Redesigning a two-helix minibinder against GrpE

The target is the nucleotide exchange factor GrpE from Verrucomicrobiaceae; the chain used may be one domain of it.

Target sequence: MQQLRTLRASFEDILAQHGVTEFKVRPDTEVDIALRQRIAVVENRSGTGKTRVTECYRPGYLYAPGDGREIVLRKVEVKTSSE

Starting minibinder: SPESSTTRSIRRLLSKLASLLSKLKSLVQKVIESASEGTEEETEEVSEQIVETIDQLWSYFDEFEQ

This is the structural model for those sequences.
């Protein structure tokens, strides 16, 4: 099974070389206007504070070939908290 | 057989992955065209197909690990 993990990583690299990359959001990242366009909030803990990402449930995908074009292929599914 | 069961299984996996990469190349071209000249709905549809194809690609790895 070690060979399969190496092969999988190689395919991730091939996708990235062609502009298709996995997109994740780090825990404690504040949700600003730009990030809101790239995430799908599937769970939120209500509060009166600033909204932050607490968990990334499923990564998203971007097409960004390095020439300035960018297409969000799938938004990141996240849990947020405004506590 | 001169070829092991594992080697045959890996070759079959690579063949399926090559087919999926060819499909991805076509879909990426379509999403570029749709983002430039199509509707937002068309772009979303092609984007979903790309992600589904990527997910299918990863499912072959998961299936093979069984």
């Amino acid at each position: 099974m070690q060979q399969l993990r190496t092969l999988r990583a190689s395919f991730e690299d091939i996708l990235a070389q062609h502009g298709v990359t996995e997109f994740k959001v780090r825990p404690d990242t504040e949700v600003d206007i730009a990030l809101r366009q790239r995430i799908a909030v599937v769970e939120n803990r209500s509060g009166t504070g600033k909204t932050r990402v607490t968990e990334c449930y499923r990564p998203g995908y971007l097409y960004a070939p390095g020439d300035g074009r960018e297409i969000v292929l799938r938004k990141v599914e996240v849990k947020t908290s405004s506590e | 057989s001169p070829e092991s069961s594992t080697t045959r299984s890996i070759r079959r996996l690579l063949s399926k992955l090559a087919s999926l990469l060819s499909k991805l190349k076509s879909l990426v071209q379509k999403v570029i065209e749709s983002a430039s000249e199509g509707t937002e709905e068309e772009t979303e549809e092609v984007s979903e197909q790309i992600v589904e194809t990527i997910d299918q690609l990863w499912s072959y790895f998961d299936e093979f690990e069984q």

Both the shapes of the complexes and the verdicts on binding are computed, the verdicts being read from the modelled interfaces; nothing here has been measured.

1. What happens to the starting design, the first baseline, with V28L/W58F, one substitution on each binder helix? Predicted binding is much stronger, and the double mutant becomes the baseline. V28, on helix 1, touches the target's Y63; L28 reaches V20 as well. On helix 2, W58 lies against the target's R8, F11, E12 and L15 and hydrogen-bonds to Y61; F58 keeps the four contacts but loses the hydrogen bond. Leucine's longer nonpolar side chain probably helps cover the strand residues, though the pair was tested together, so neither change can claim the gain.

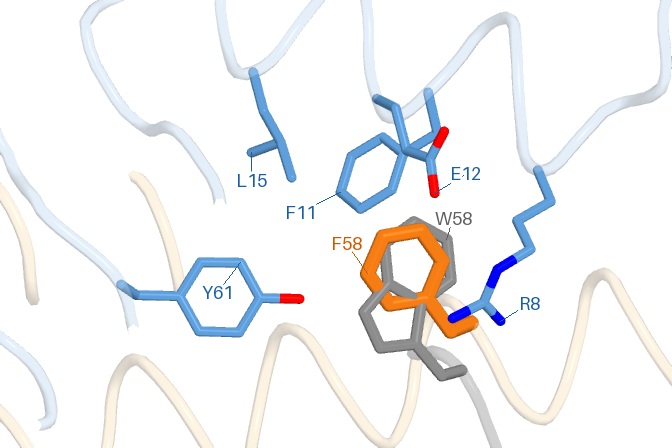
Close-up of W58F near the target's R8, F11, E12, L15 and Y61, with the old side chain in gray, the new one in orange and the target's residues in blue. Here and below, any dashes link polar atoms that lie close in one sampled model; some don't hold up in repeat predictions, and the text doesn't count them.

2. Can the baseline take I32L on helix 1 together with I50R/V51A on helix 2? Predicted binding is much weaker, so the baseline stays. I32 sits against the target's Y63 and P65, I50 against L73, and V51 against Y61, L73 and R74. For the triple mutant the model finds no dependable placement, so there are no new contacts to compare. A likely contributor is the charge that R50 brings to a spot where isoleucine met nonpolar L73, but the three effects can't be separated.

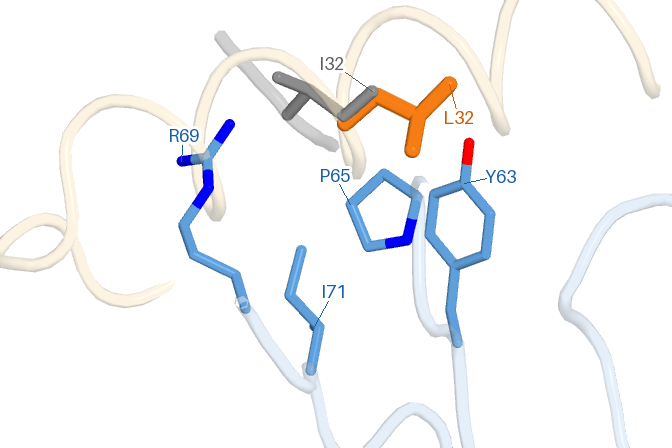
Close-up of I32L, laid onto the earlier design's pose, with the target's Y63, P65, R69 and I71.

3. How does the end of helix 2 respond to F58M/F61I/E65L? Predicted binding is weaker, and the baseline is kept. M58 holds on to the target's R8, F11 and E12 but loses L15. F61 touches L7, R8 and F11, while I61 keeps only F11. E65 contacts T6 and L7 and hydrogen-bonds to the backbone of L7; L65 touches L4 instead. Leucine's side chain can't form a hydrogen bond, which may be part of the cost, alongside the thinner contacts at 58 and 61.

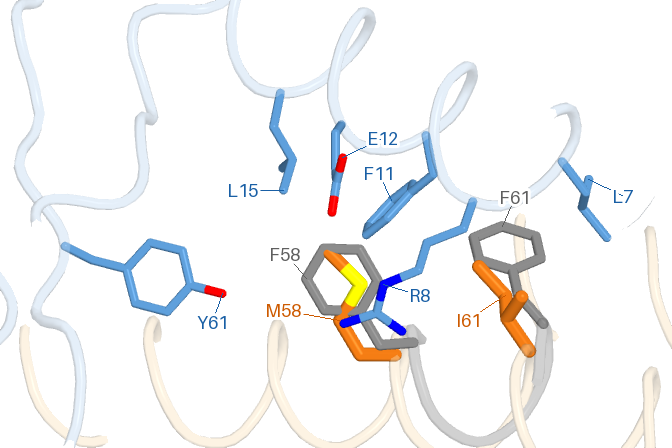
Close-up of F58M and F61I with the target's L7, R8, F11, E12, L15 and Y61.

4. What do a large aromatic on helix 1 and a reversed charge on helix 2 do, as L24W/E65K? Predicted binding is weaker, and the mutant is set aside. L24 makes only light contact with the target's F11 and L15, whereas W24 spreads over F11, I14, L15, H18 and V20. K65, by contrast, has no lasting contact, so E65's hydrogen bond to the backbone of L7 is gone. That loss may outweigh the added surface at 24, although this pairing can't show which substitution does the harm.

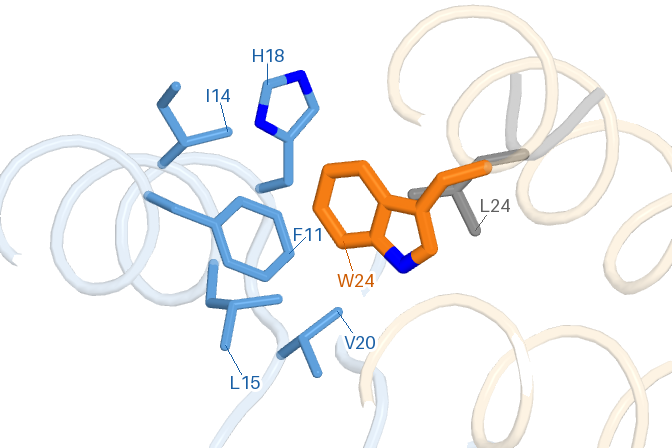
Close-up of L24W with the target's F11, I14, L15, H18 and V20.

5. Does helix 2 accept V51F/D62N? Predicted binding is much weaker, and the baseline is unchanged. V51 rests on the target's Y61, L73 and R74, and D62 forms a salt bridge with R8. The mutant has no pose that can be trusted, so its contacts can't be read. Asparagine has no charge to offer R8, a plausible part of the loss, but the bulkier F51 arrived at the same time.

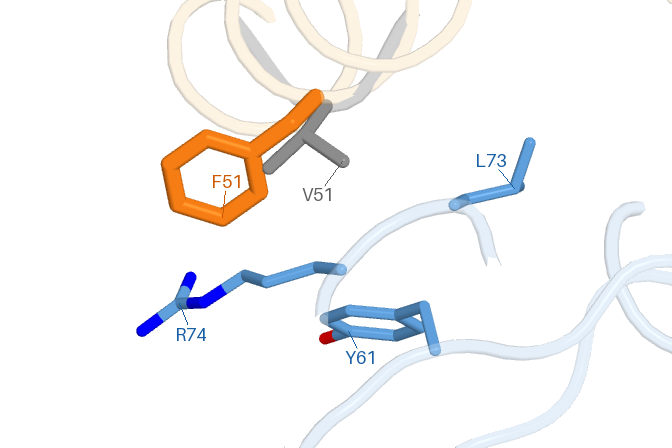
Close-up of V51F with the target's Y61, L73 and R74.

6. What if three contact positions change at once, as V31T/L57M/F58Y? Predicted binding is much weaker, and the baseline holds. Yet most contacts survive: T31 still touches the target's Y63 and I71, M57 still touches F11, and Y58 loses only L15. Nearby, L14 gains L7, K25 gains H18, and L21 trades F11 for I14. The contact changes look too small for so large a drop. One possibility is that threonine and tyrosine each bring a hydroxyl group into largely nonpolar surroundings.

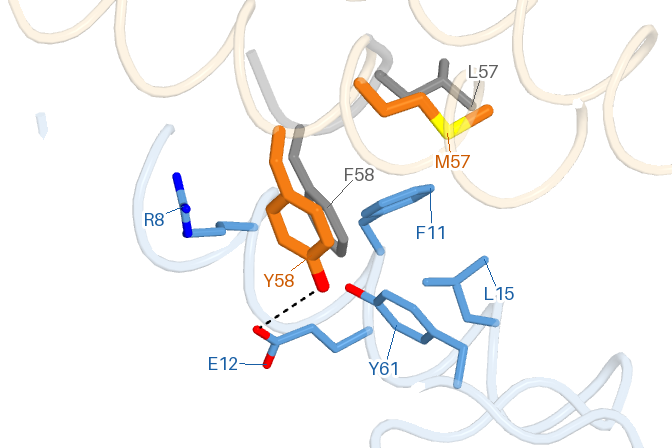
Close-up of F58Y and L57M with the target's R8, F11, E12, L15 and Y61.

7. And if F58Y comes instead with L24I/I54N? Again predicted binding is much weaker, and the baseline stands. I24 makes a firmer contact with the target's L15. N54 gains a hydrogen bond to Y61 in place of I54's light touch on L15, V20 and Y61, and Y58 keeps R8, E12 and L15 but loses F11. L14, L21 and K25 also gain contacts, with L7, I14 and H18. Polar asparagine may suit the nonpolar L15 and V20 poorly; still, no single substitution can be blamed.

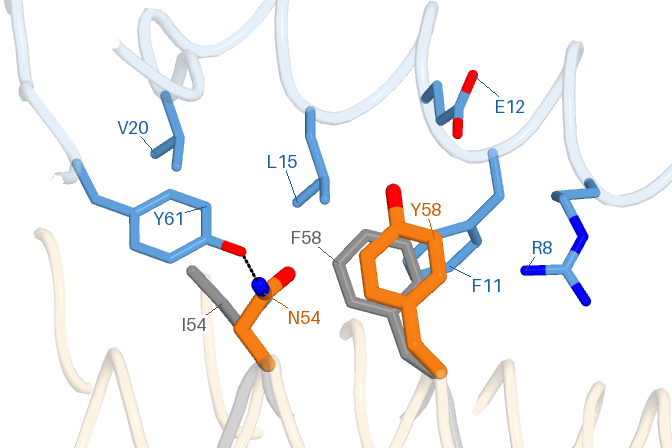
Close-up of F58Y and I54N with the target's R8, F11, E12, L15, V20 and Y61.

8. Can similar nonpolar side chains stand in for one another, as in V31L/L57I? Predicted binding is much weaker, and the pair is not carried forward. The contacts don't explain it: L31 touches the target's Y63 and I71 just as V31 does, and I57 touches F11 just as L57 does. The result warns that a matching contact pattern doesn't guarantee a matching prediction, but it leaves open which of the two positions is at fault.

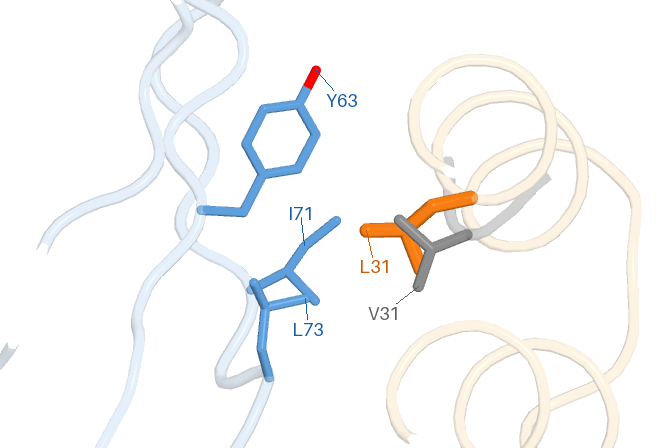
Close-up of V31L with the target's Y63, I71 and L73.

9. How does helix 2 fare with three other nonpolar side chains, I50M/I54V/F58I? Predicted binding is much weaker, and the baseline remains. M50 keeps the target's L73 and adds V20, while V54 sits more firmly on L15 and Y61. I58, however, keeps R8 and F11 but gives up E12 and L15. Elsewhere L24 gains F11, V31 gains L73, and L28 loses V20. Isoleucine is smaller than phenylalanine and has no ring, which may leave the surface around 58 less well covered.

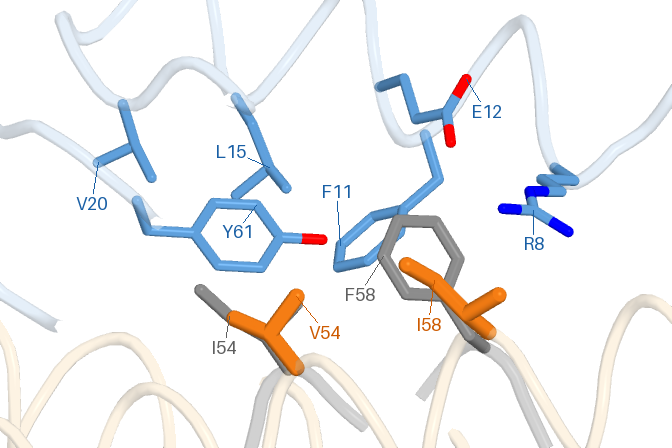
Close-up of F58I and I54V with the target's R8, F11, E12, L15, V20 and Y61.

10. What does E37D do near the end of helix 1? Predicted binding is about the same, and the baseline is retained. Neither E37 nor D37 has a steady contact with the target, and both carry a negative charge, so little change is what one would expect.

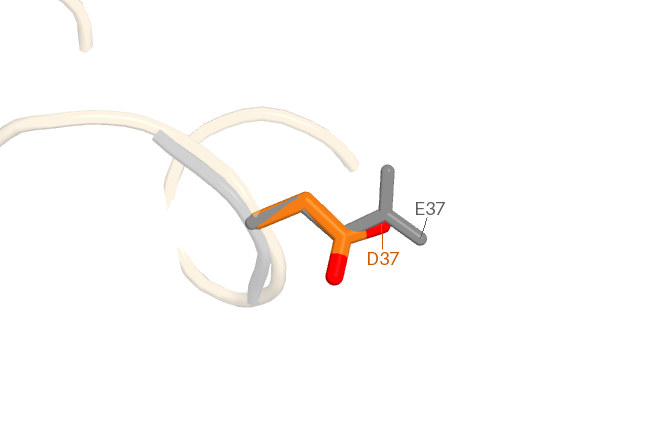
Close-up of E37D, with no target residue near enough to be drawn.

11. Is there room for two tryptophans and a polar side chain, as V31W/I32Q/I54W? Predicted binding is much weaker, and the baseline doesn't move. V31 touches the target's Y63 and I71, I32 touches Y63 and P65, and I54 lies lightly on L15, V20 and Y61. With all three replaced, the modelled complex is too uncertain to read. Tryptophan is far larger than valine or isoleucine, so crowding is a reasonable suspicion, but Q32 could contribute too.

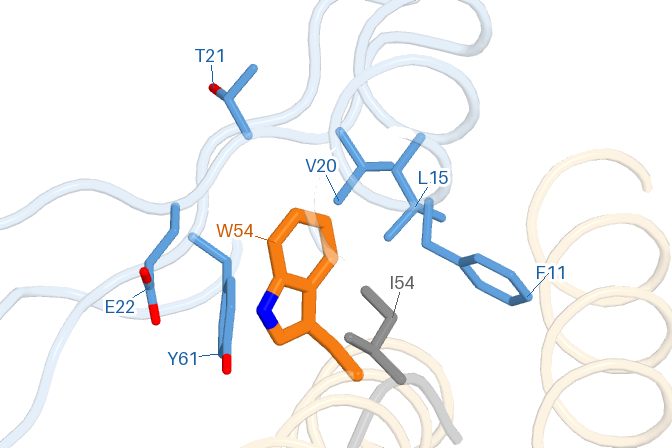
Close-up of I54W with the target's F11, L15, V20, T21, E22 and Y61.

12. What about I54M on its own? Predicted binding is about the same, so the baseline is left as it was. I54's light contact with the target's L15, V20 and Y61 becomes a firmer one between M54 and V20 and Y61. Both side chains are nonpolar and similar in size, which probably explains why the swap is tolerated.

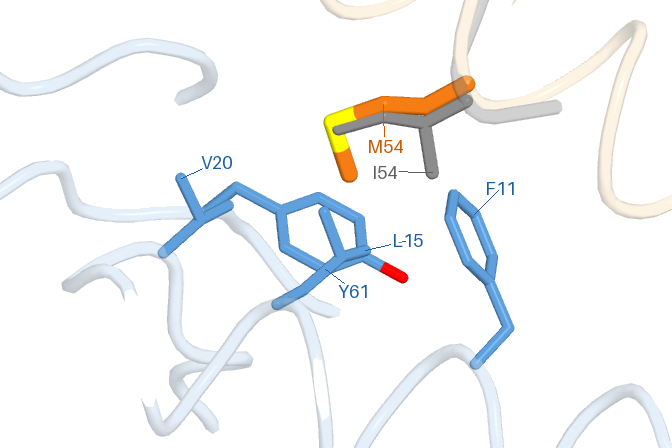
Close-up of I54M with the target's F11, L15, V20 and Y61.

13. What follows from making helix 2 more nonpolar with S47I/E65L? Predicted binding is much weaker, and the baseline is kept. I47 still touches the target's L73, but L65 leaves T6 and L7 for L4 and R5, without E65's hydrogen bond to the backbone of L7. The disturbance spreads: V31 loses I71, S36 loses its hydrogen bond to R69, and F58 loses F11, while L14 gains L7 and K25 gains H18. Losing a polar partner at 65 may matter here, but S47I can't be cleared.

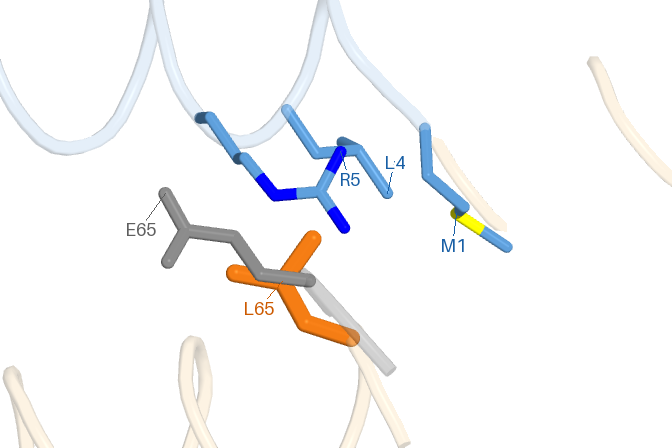
Close-up of E65L, the old binder laid onto the new pose, with the target's M1, L4 and R5.

14. Can F61V, a single substitution on helix 2, do the work of the larger side chain? Predicted binding is stronger, and this mutant is the new baseline. V61 touches the same target residues as F61, namely L7, R8 and F11, and L17 on helix 1 regains contact with F11. Perhaps the smaller valine eases crowding there, though the contacts only hint at it.

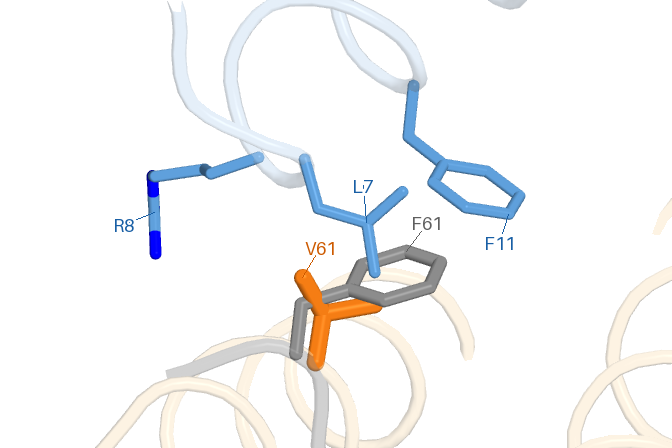
Close-up of F61V with the target's L7, R8 and F11.

15. What do L24I/A35D/D55E bring, with acids now at 35 and 55? Predicted binding is stronger, and the triple mutant takes over as the baseline. A35 barely meets the target's R69 and I71; D35 forms a salt bridge with R69 and stays against I71. D55 only grazes R74, while E55 forms a salt bridge with it. I24 sits more firmly on L15, and L21, K25 and I54 gain I14, H18 and L15. Opposite charges facing two arginines are a likely source of the gain, but the three substitutions share the credit.

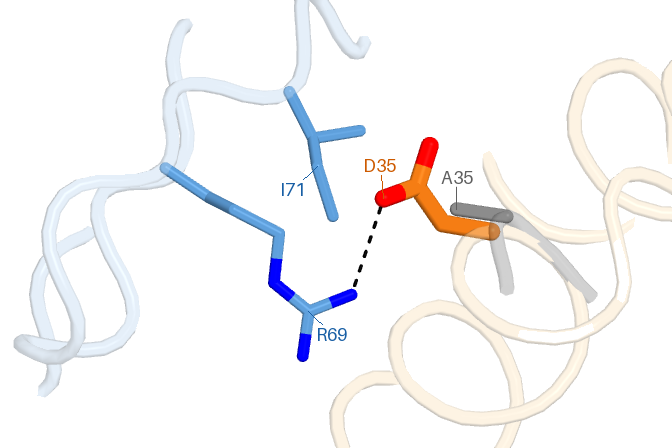
Close-up of A35D with the target's R69 and I71.

16. How does this baseline cope with I50T/E55F/L57T? Predicted binding is much weaker, and the mutant is dropped. I50 touches the target's L73, E55 pairs with R74, and L57 touches F11. Once all three change, no reliable arrangement emerges. F55 has no charge to pair with R74, a probable cost, but the two smaller, more polar threonines may hurt as well.

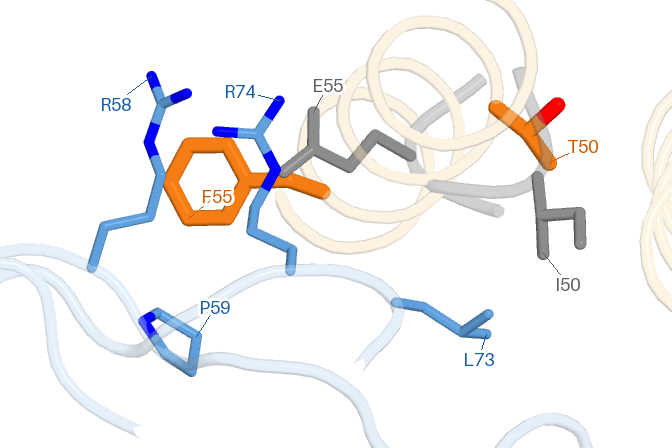
Close-up of E55F and I50T with the target's R58, P59, L73 and R74.

17. Does trimming helix 1 with I32V matter? Predicted binding is about the same, and the baseline stays put. V32 keeps the contacts of I32 with the target's Y63 and P65. Both are nonpolar and branched, so the slightly smaller side chain seems to serve equally well.

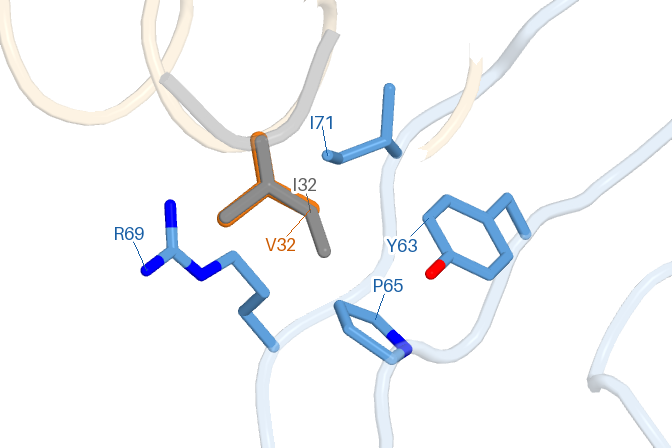
Close-up of I32V with the target's Y63, P65, R69 and I71.

18. What does L28E, a lone acid in the middle of helix 1, do? Predicted binding is much weaker, and the baseline is untouched. The binder shifts on the target: E28 ends up by I71 instead of V20 and Y63. L21 swaps I14 for V20 and Y63, L14 gains F11, L17 loses F11, and I24 loses L15. A charged side chain is probably a poor match for the mostly nonpolar surface that L28 covers, and here no other substitution clouds the result.

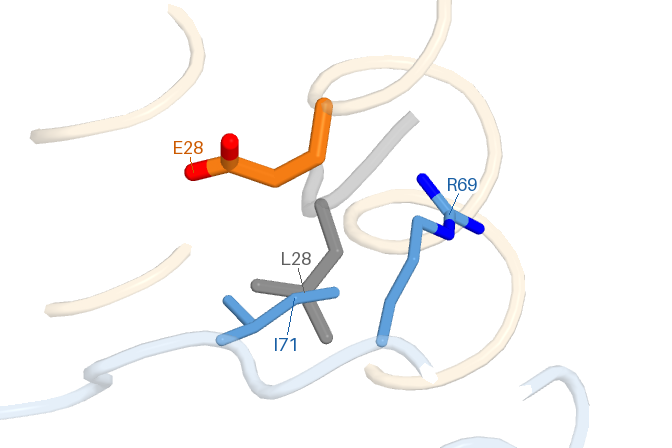
Close-up of L28E, the old binder laid onto the new pose, with the target's R69 and I71.

19. Could an aromatic serve at 28, in L28F/F64H? Predicted binding is weaker, and the baseline is again kept. F28 still touches the target's V20 and Y63, but L21, I24 and K25 lose I14, L15 and H18. H64 loses the faint contact F64 had with L7. The larger ring may disturb its neighbours on helix 1, though F64H can't be ruled out.

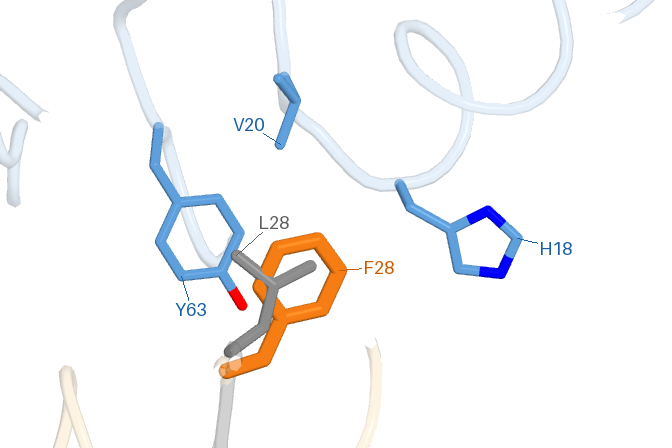
Close-up of L28F with the target's H18, V20 and Y63.

The best design overall is therefore the mutant from trial 15, which carries L24I, V28L, A35D, D55E, W58F and F61V relative to the start. Its predicted binding is much stronger than that of the starting design.

Final minibinder: SPESSTTRSIRRLLSKLASLLSKIKSLLQKVIESDSEGTEEETEEVSEQIVETIEQLFSYVDEFEQ

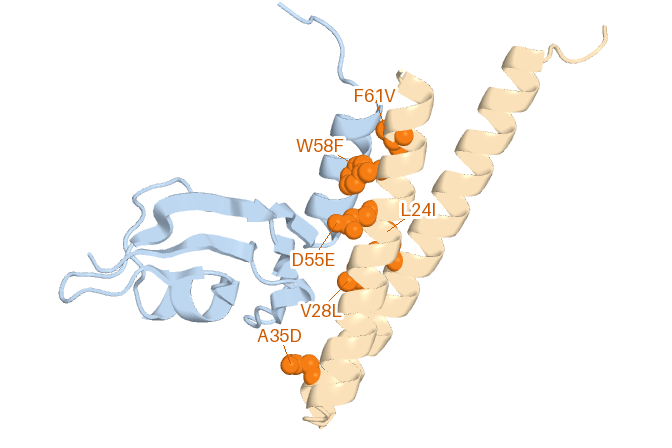
The whole final complex, with the target in pale blue, the binder in pale orange and the side chains that differ from the start as orange spheres.

What does this target want from a binder? The predictions favor a nonpolar stripe along both helices, edged with acids. On helix 1, position 28 should be nonpolar, with leucine the best supported choice: glutamate alone does great harm, and phenylalanine did worse in a pair. Position 32 takes isoleucine or valine against Y63 and P65. Valine at 31 is the safe choice, since every set that changed it fell sharply, though it was never tested alone. On helix 2, position 58 favors phenylalanine over R8, F11, E12 and L15; sets with tyrosine, methionine or isoleucine there all did worse. Valine suits 61, and 54 accepts isoleucine or methionine. I50, V51 and L57 are best left alone, as every set that altered them lost ground.

The target's arginines call for acids: D35 for R69, E55 for R74 and D62 for R8. E65 appears worth keeping for its hydrogen bond to the backbone of L7, since all three sets that replaced it did worse. The things to avoid are charge in the nonpolar stripe, the loss of these acids, and the assumption that more contact, or the same contact, means stronger predicted binding.